Researcher: The target is a hydrogenase from Burkholderiales.

Target sequence: MCIGIPMQISRIEPGHAQCLGRGQTRRINTALVGRLQPGDWVLVFIDSAQELLSPERAQEINATLDLMEAALQGEAHDLSVGFALPSAMSQADMAALCGAPHP

Starting minibinder: SDEEAEQFVLNLVKPIVKKARRAMREGGLTREQGIRRMIRHLELALPYFPEDSTTYQGLMEYIRAFRRALQ

Computed backbone of the complex, before any changes:
Amino acid sequence: MCIGIPMQISRIEPGHAQCLGRGQTRRINTALVGRLQPGDWVLVFIDSAQELLSPERAQEINATLDLMEAALQGEAHDLSVGFALPSAMSQADMAALCGAPHP
Amino acid sequence: SDEEAEQFVLNLVKPIVKKARRAMREGGLTREQGIRRMIRHLELALPYFPEDSTTYQGLMEYIRAFRRALQ
């Protein structure tokens, strides 16, 4: 499975770009993607840009990465009790998560 | 461990659900839009985990449950 992070182009070079993202500046191989400009977002895996991202898509991926980082830091930010995997939840409890009224 | 993987899944899903529910109450999202937003975040997280991992399986349980809620 291909895993990557969004990075923003700061400077274009032949076959490469200087990119910023998630607190890092990296020189990224851009041979797999087409025409790029400074300010464009790309999905970066290892040292290669995999695809061009819209700003909206880049934001979605970054927001998901932020959520995963917070989840890895554990229960310090978890103020709720009673969440369980769906297999351990009643159908009514699952419906409540999805915004349905109580049965 | 399996317990740590389950806790990670719950720690990820909980804020996703809270944000979507707030958007449905206050932000004008329909129920369908809120559920699709929750699924989208989980789908974006899924490739970061091996398919045979407890984490992947827990994320997929939620994705499947939310997809059923759209039916």

Modeller: All the complexes and binding outcomes here are computed predictions, not measurements.

Researcher: How would you characterise the binding of the mutant F8K/E61D?

Modeller: Greatly impaired, the prediction says, with no reliable pose. In the starting design, Phe8 in helix 1 rests on the target's Met68, Ala71 and Leu72. Glu61 in helix 3 lies against the target's Leu85 and Pro86 and hydrogen-bonds to Ser87. Lysine may bring charge into a greasy patch, and aspartate may fall short of the serine.

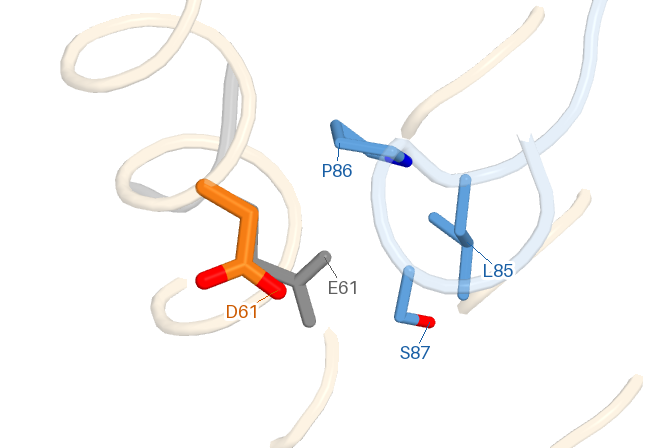
E61D near the target's Leu85, Pro86 and Ser87, with the old side chain gray, the new one orange and target residues blue. Throughout, dashed lines are the polar contacts of just the one model drawn; the text follows the consensus of the predictions, so the two can differ.

Researcher: Does E6D/F66Y help, hurt or make no difference?

Modeller: It is predicted to hurt, and the pose is uncertain. The binder's Glu6, in helix 1, normally touches the target's Leu85, while Phe66 in helix 3 covers its Met94 and Cys98. Shorter reach at the first site or a hydroxyl in the nonpolar second site could be responsible.

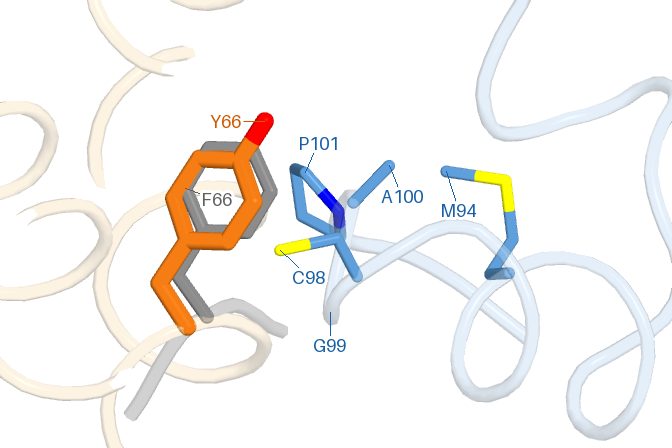
F66Y with the target's Met94, Cys98 and Gly99.

Researcher: Will the target be bound less tightly after I35V/E61L?

Modeller: Yes, less tightly in the prediction, again without a dependable pose. Valine may lose the contact that Ile35 in helix 2 makes with the target's Cys98. Leucine cannot reproduce the side-chain hydrogen bonding of the binder's Glu61 to the target's Ser87. Either could matter.

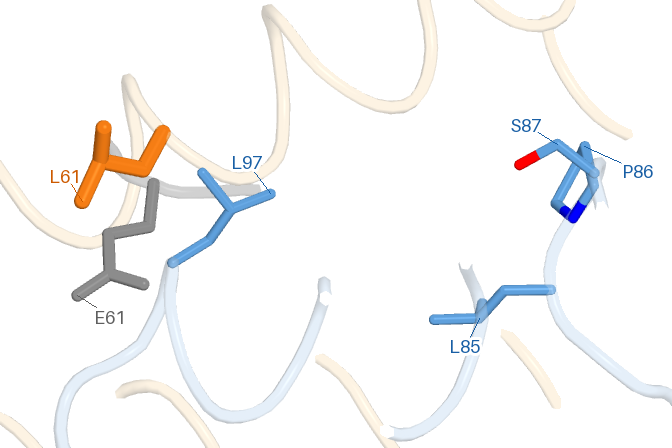
E61L beside the target's Leu85, Pro86 and Ser87.

Researcher: What is the binding outcome of N11K/A65P?

Modeller: Predicted binding is severely impaired, and no clear pose emerges. The binder's Asn11 sits against the target's Ala71, and its Ala65 against Pro86 and Met94. Proline lacks a backbone NH and could distort helix 3, although the longer, charged lysine may also contribute.

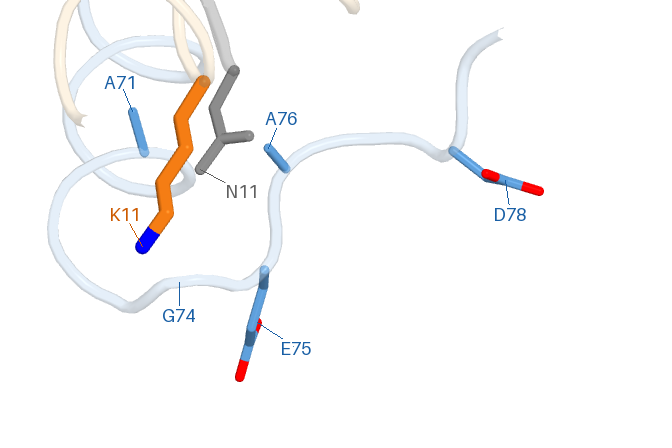
N11K near the target's Ala71, Gly74, Glu75 and Asp78.

Researcher: How do you rate L10A?

Modeller: It is expected to hurt. Leu10 in helix 1 packs against the target's Phe83 and Ala84, whereas alanine only grazes Phe83. The binder's Asn11 picks up the target's Leu79, but its Arg31 loses a hydrogen bond to the Cys98 backbone. Alanine seems too small to cover this hydrophobic loop.

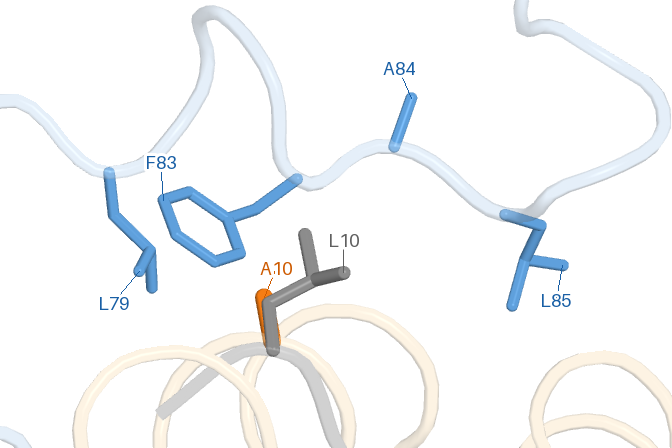
L10A with the target's Leu79, Phe83, Ala84 and Leu85.

Researcher: Does E61H/F66V loosen the hold on the target?

Modeller: Yes, the predicted hold is far looser, with no trustworthy pose. Histidine may not match the hydrogen bonds from the binder's Glu61 to the target's Ser87. Valine offers the target's Met94 and Cys98 less surface than phenylalanine and suits a helix less well. Their effects cannot be separated.

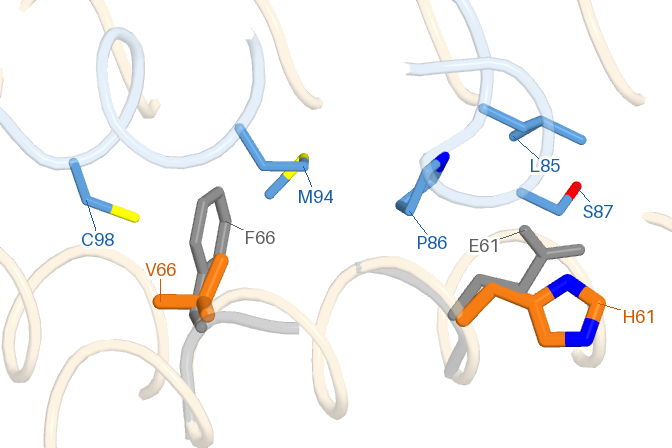
E61H/F66V laid onto the earlier design's pose, with the target's Leu85, Pro86, Ser87, Met94 and Cys98.

Researcher: How would you describe binding with F8I/V13P?

Modeller: Heavily impaired in the model, which settles on no convincing pose. Isoleucine stays nonpolar but lacks the broad ring that the binder's Phe8 lays on the target's Met68, Ala71 and Leu72. The binder's Val13 only brushes the target's Phe83, so any harm from proline probably comes from bending helix 1.

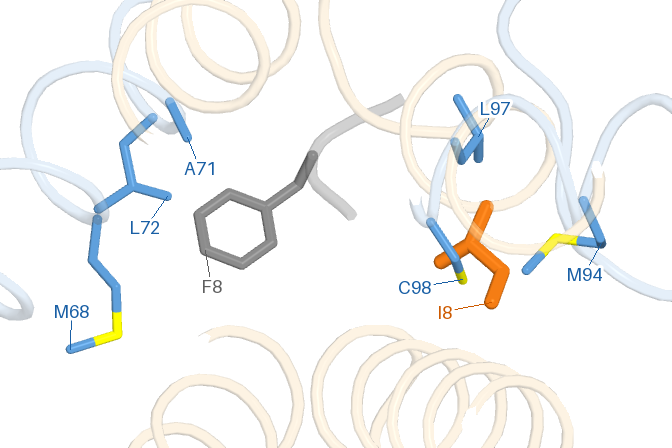
F8I laid onto the earlier design's pose, near the target's Met68, Ala71 and Leu72.

Researcher: Is V17F/E61W helpful, harmful or neutral?

Modeller: Very harmful, as predicted, and the pose is unresolved. Val17 in helix 1 fits against the target's Phe83 and Leu97, where a ring may be too bulky. Tryptophan adds bulk too, and removes the carboxylate facing the target's Ser87. Every mutant replacing the binder's Glu61 so far fares worse, though each carries a second mutation.

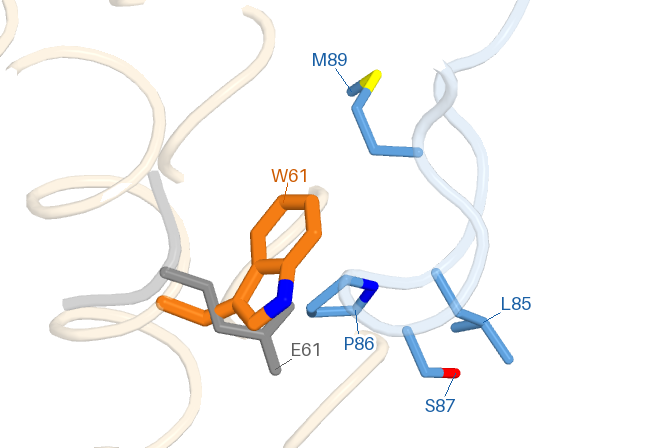
E61W with the target's Leu85, Pro86, Ser87 and Met89.

Researcher: Will binding be weaker after Y48F/Y62F?

Modeller: No, it is predicted to be tighter, and this becomes the running best. In helix 2, Phe48 keeps the tyrosine's contacts with the target's Ile3, Leu65 and Met68 but gives up a hydrogen bond to the Gly4 backbone. In helix 3, Phe62 loses one to the target's Ala84 backbone, retains Leu85 and Pro86, and adds Phe83. Burying a hydroxyl may cost more than its hydrogen bond repays, though neither mutation can be credited alone.

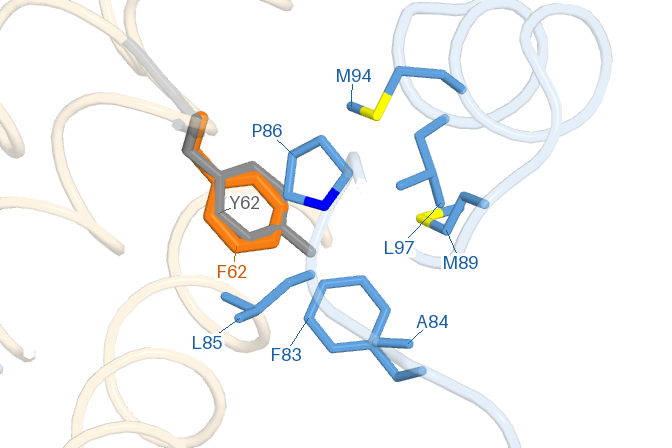
Y62F among the target's Phe83, Ala84, Leu85 and Pro86.

Researcher: With both phenylalanines carried forward, how would you characterise L10A/K14R?

Modeller: Computed binding is impaired. The binder's Ala10 touches the target's Phe83 but not Ala84. Lys14 in helix 1 lies along the target's Leu79 and Phe83 and hydrogen-bonds to Ser80, whereas arginine keeps only Phe83. The binder's Pro47 also leaves the target's Ile3. Since L10A alone is unfavorable in the starting design, it plausibly contributes here.

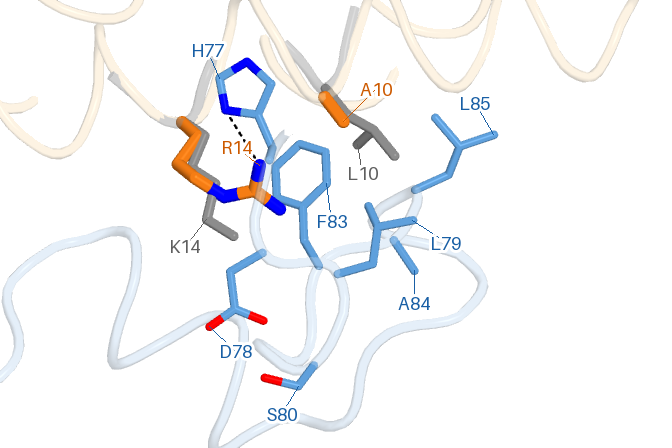
L10A/K14R beside the target's Leu79, Ser80, Phe83 and Ala84.

Researcher: Does P15A help, hurt or change nothing?

Modeller: The prediction is that it helps, so it joins the running best. The binder's Pro15 rests on the target's Leu67. Alanine scarcely reaches that residue, and neighboring Ile16 loses it too. Elsewhere, the binder's His41, Pro47 and Phe66 gain the target's Ala63, Met1 and Leu97, respectively. Removing a proline from helix 1 may let the whole binder seat better.

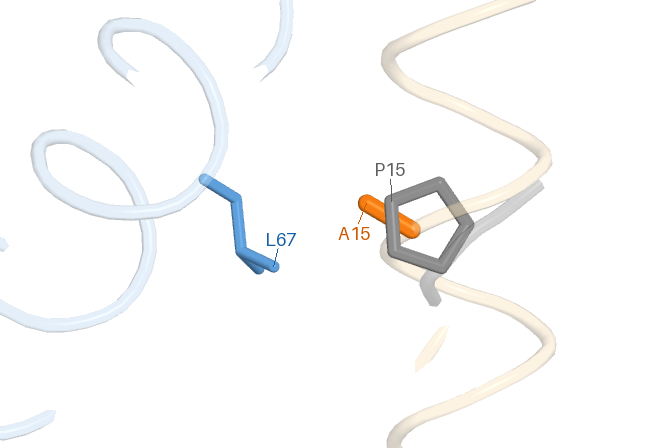
P15A next to the target's Leu67.

Researcher: Will the target be held less tightly after F62I?

Modeller: Yes, less tightly in the model, and the pose shifts. The binder's Phe62 lies on the target's Leu85 and Pro86, but isoleucine contacts Leu97 instead. The binder's Val17 gains the target's Phe83 and its Phe66 gains Pro86, while its Glu6 loses Leu85 and its Leu10 loses Phe83 and Ala84. The flat ring seems to hold this loop in place in a way a branched side chain cannot.

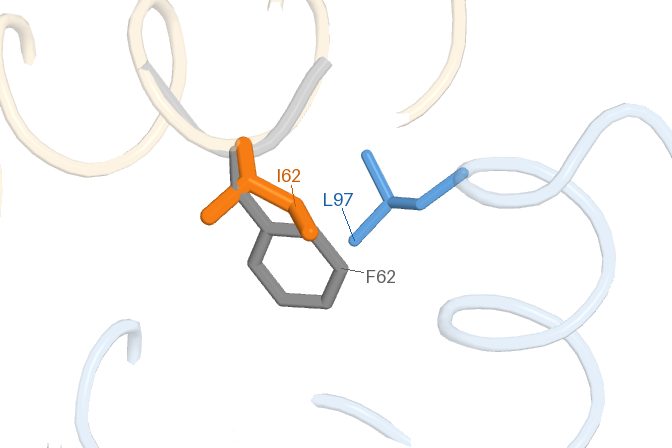
F62I with the target's Leu97, the old binder laid onto the new pose.

Researcher: What does L10F do to binding?

Modeller: It impairs predicted binding. Phenylalanine touches the same target residues as the binder's Leu10, namely Phe83, Ala84 and Leu85, and the only loss is between the binder's Ala69 and the target's Cys98. The contacts explain little here. With alanine also unfavorable, leucine may simply be the size that fits.

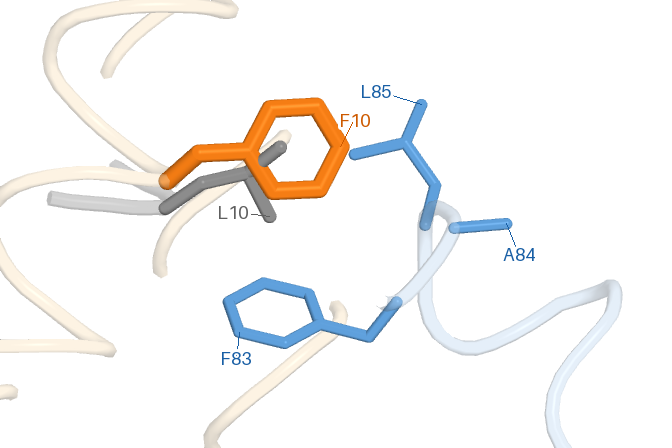
L10F against the target's Phe83, Ala84 and Leu85.

Researcher: How do you rate K14R by itself?

Modeller: About neutral in the prediction, so the running best keeps Lys14. Both side chains lie against the target's Phe83, and arginine adds a hydrogen bond to the Asp78 backbone without evident benefit. Either long, basic residue seems acceptable, which points toward L10A as the liability in the earlier pair.

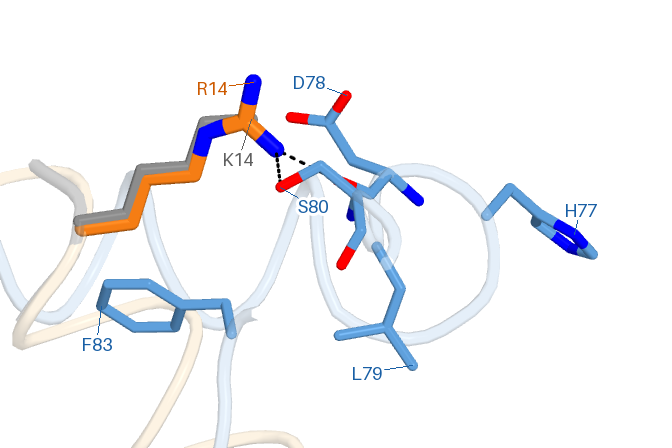
K14R near the target's Asp78, Leu79, Ser80 and Phe83.

Researcher: Does F48L/R68T weaken binding?

Modeller: Yes, weaker binding is expected. The binder's Leu48 keeps the target's Ile3 and Met68 but misses Leu65. Nearby, the binder's Ala45 loses the target's Met68, and its Pro47 loses Met1. Position 68 in helix 3 makes no lasting target contact with either side chain. Losing the ring is the likelier cause, though threonine could destabilize that helix.

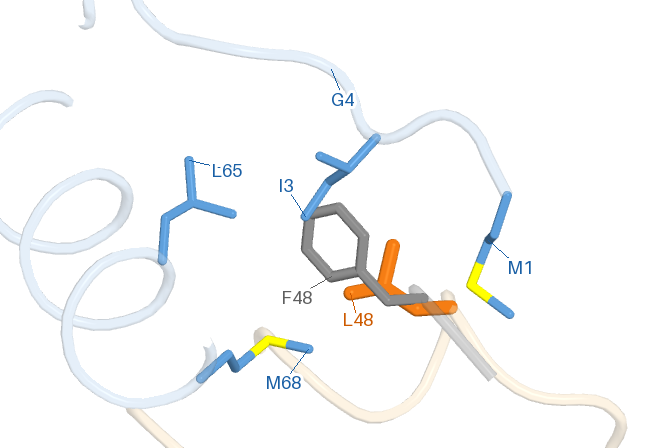
F48L with the target's Met1, Ile3, Leu65 and Met68.

Researcher: How would you characterise binding with F8Y/M38R?

Modeller: Predicted binding improves, and both mutations are kept. The binder's Tyr8 still lies on the target's Ala71 and Leu72, and trades packing against Met68 for a hydrogen bond to its backbone. In helix 2, Met38 has no persistent target contact, but arginine hydrogen-bonds to the target's Leu97 backbone. The binder's Leu12 also gains the target's Ala71. Both new side chains may be satisfying exposed carbonyls, but their shares of the gain are unknown.

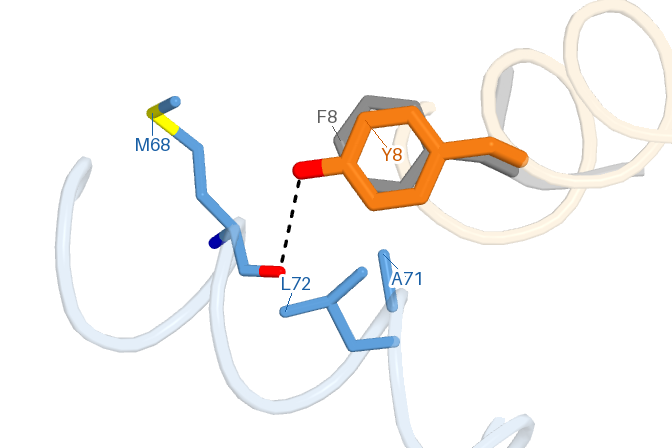
F8Y with the target's Met68, Ala71 and Leu72.

Researcher: Which design is best overall?

Modeller: The one carrying F8Y/P15A/M38R/Y48F/Y62F. Its modelled interface is confident, and it is predicted to bind far better than the starting design.

Final sequence: SDEEAEQYVLNLVKAIVKKARRAMREGGLTREQGIRRRIRHLELALPFFPEDSTTYQGLMEFIRAFRRALQ

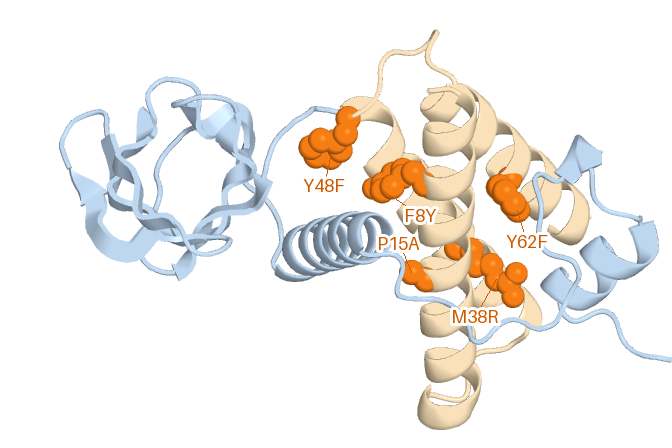
The whole final complex, with the target pale blue, the binder pale orange and side chains that differ from the start as orange spheres.

Researcher: So what does this target want from a binder?

Modeller: The predictions favor closely fitted nonpolar side chains on two patches. Against the target's helix around Leu65 to Leu72, they favor aromatic rings at binder positions 8 and 48, supported by Leu12 and Leu44. Against the target's Phe83 to Pro86 and Met94 to Cys98, they favor the binder's Leu10, Phe62 and Phe66, with compact Val17 and Ala65 alongside.

The preferred design also makes polar contacts: the binder's Glu61 with the target's Ser87, His41 with Thr64, Arg40 with Glu60, and Arg21, Arg31 and Arg38 with the backbone of Leu97 or Cys98. Binder position 14 accepts lysine or arginine.

The predictions argue against proline within helices 1 and 3, shrinking or enlarging Leu10, swapping the interface rings for non-aromatic side chains, and replacing Glu61. The evidence is clearest at binder positions 10, 15 and 62, where single mutations isolate the effect, while most other preferences are inferred from paired mutations or modelled contacts.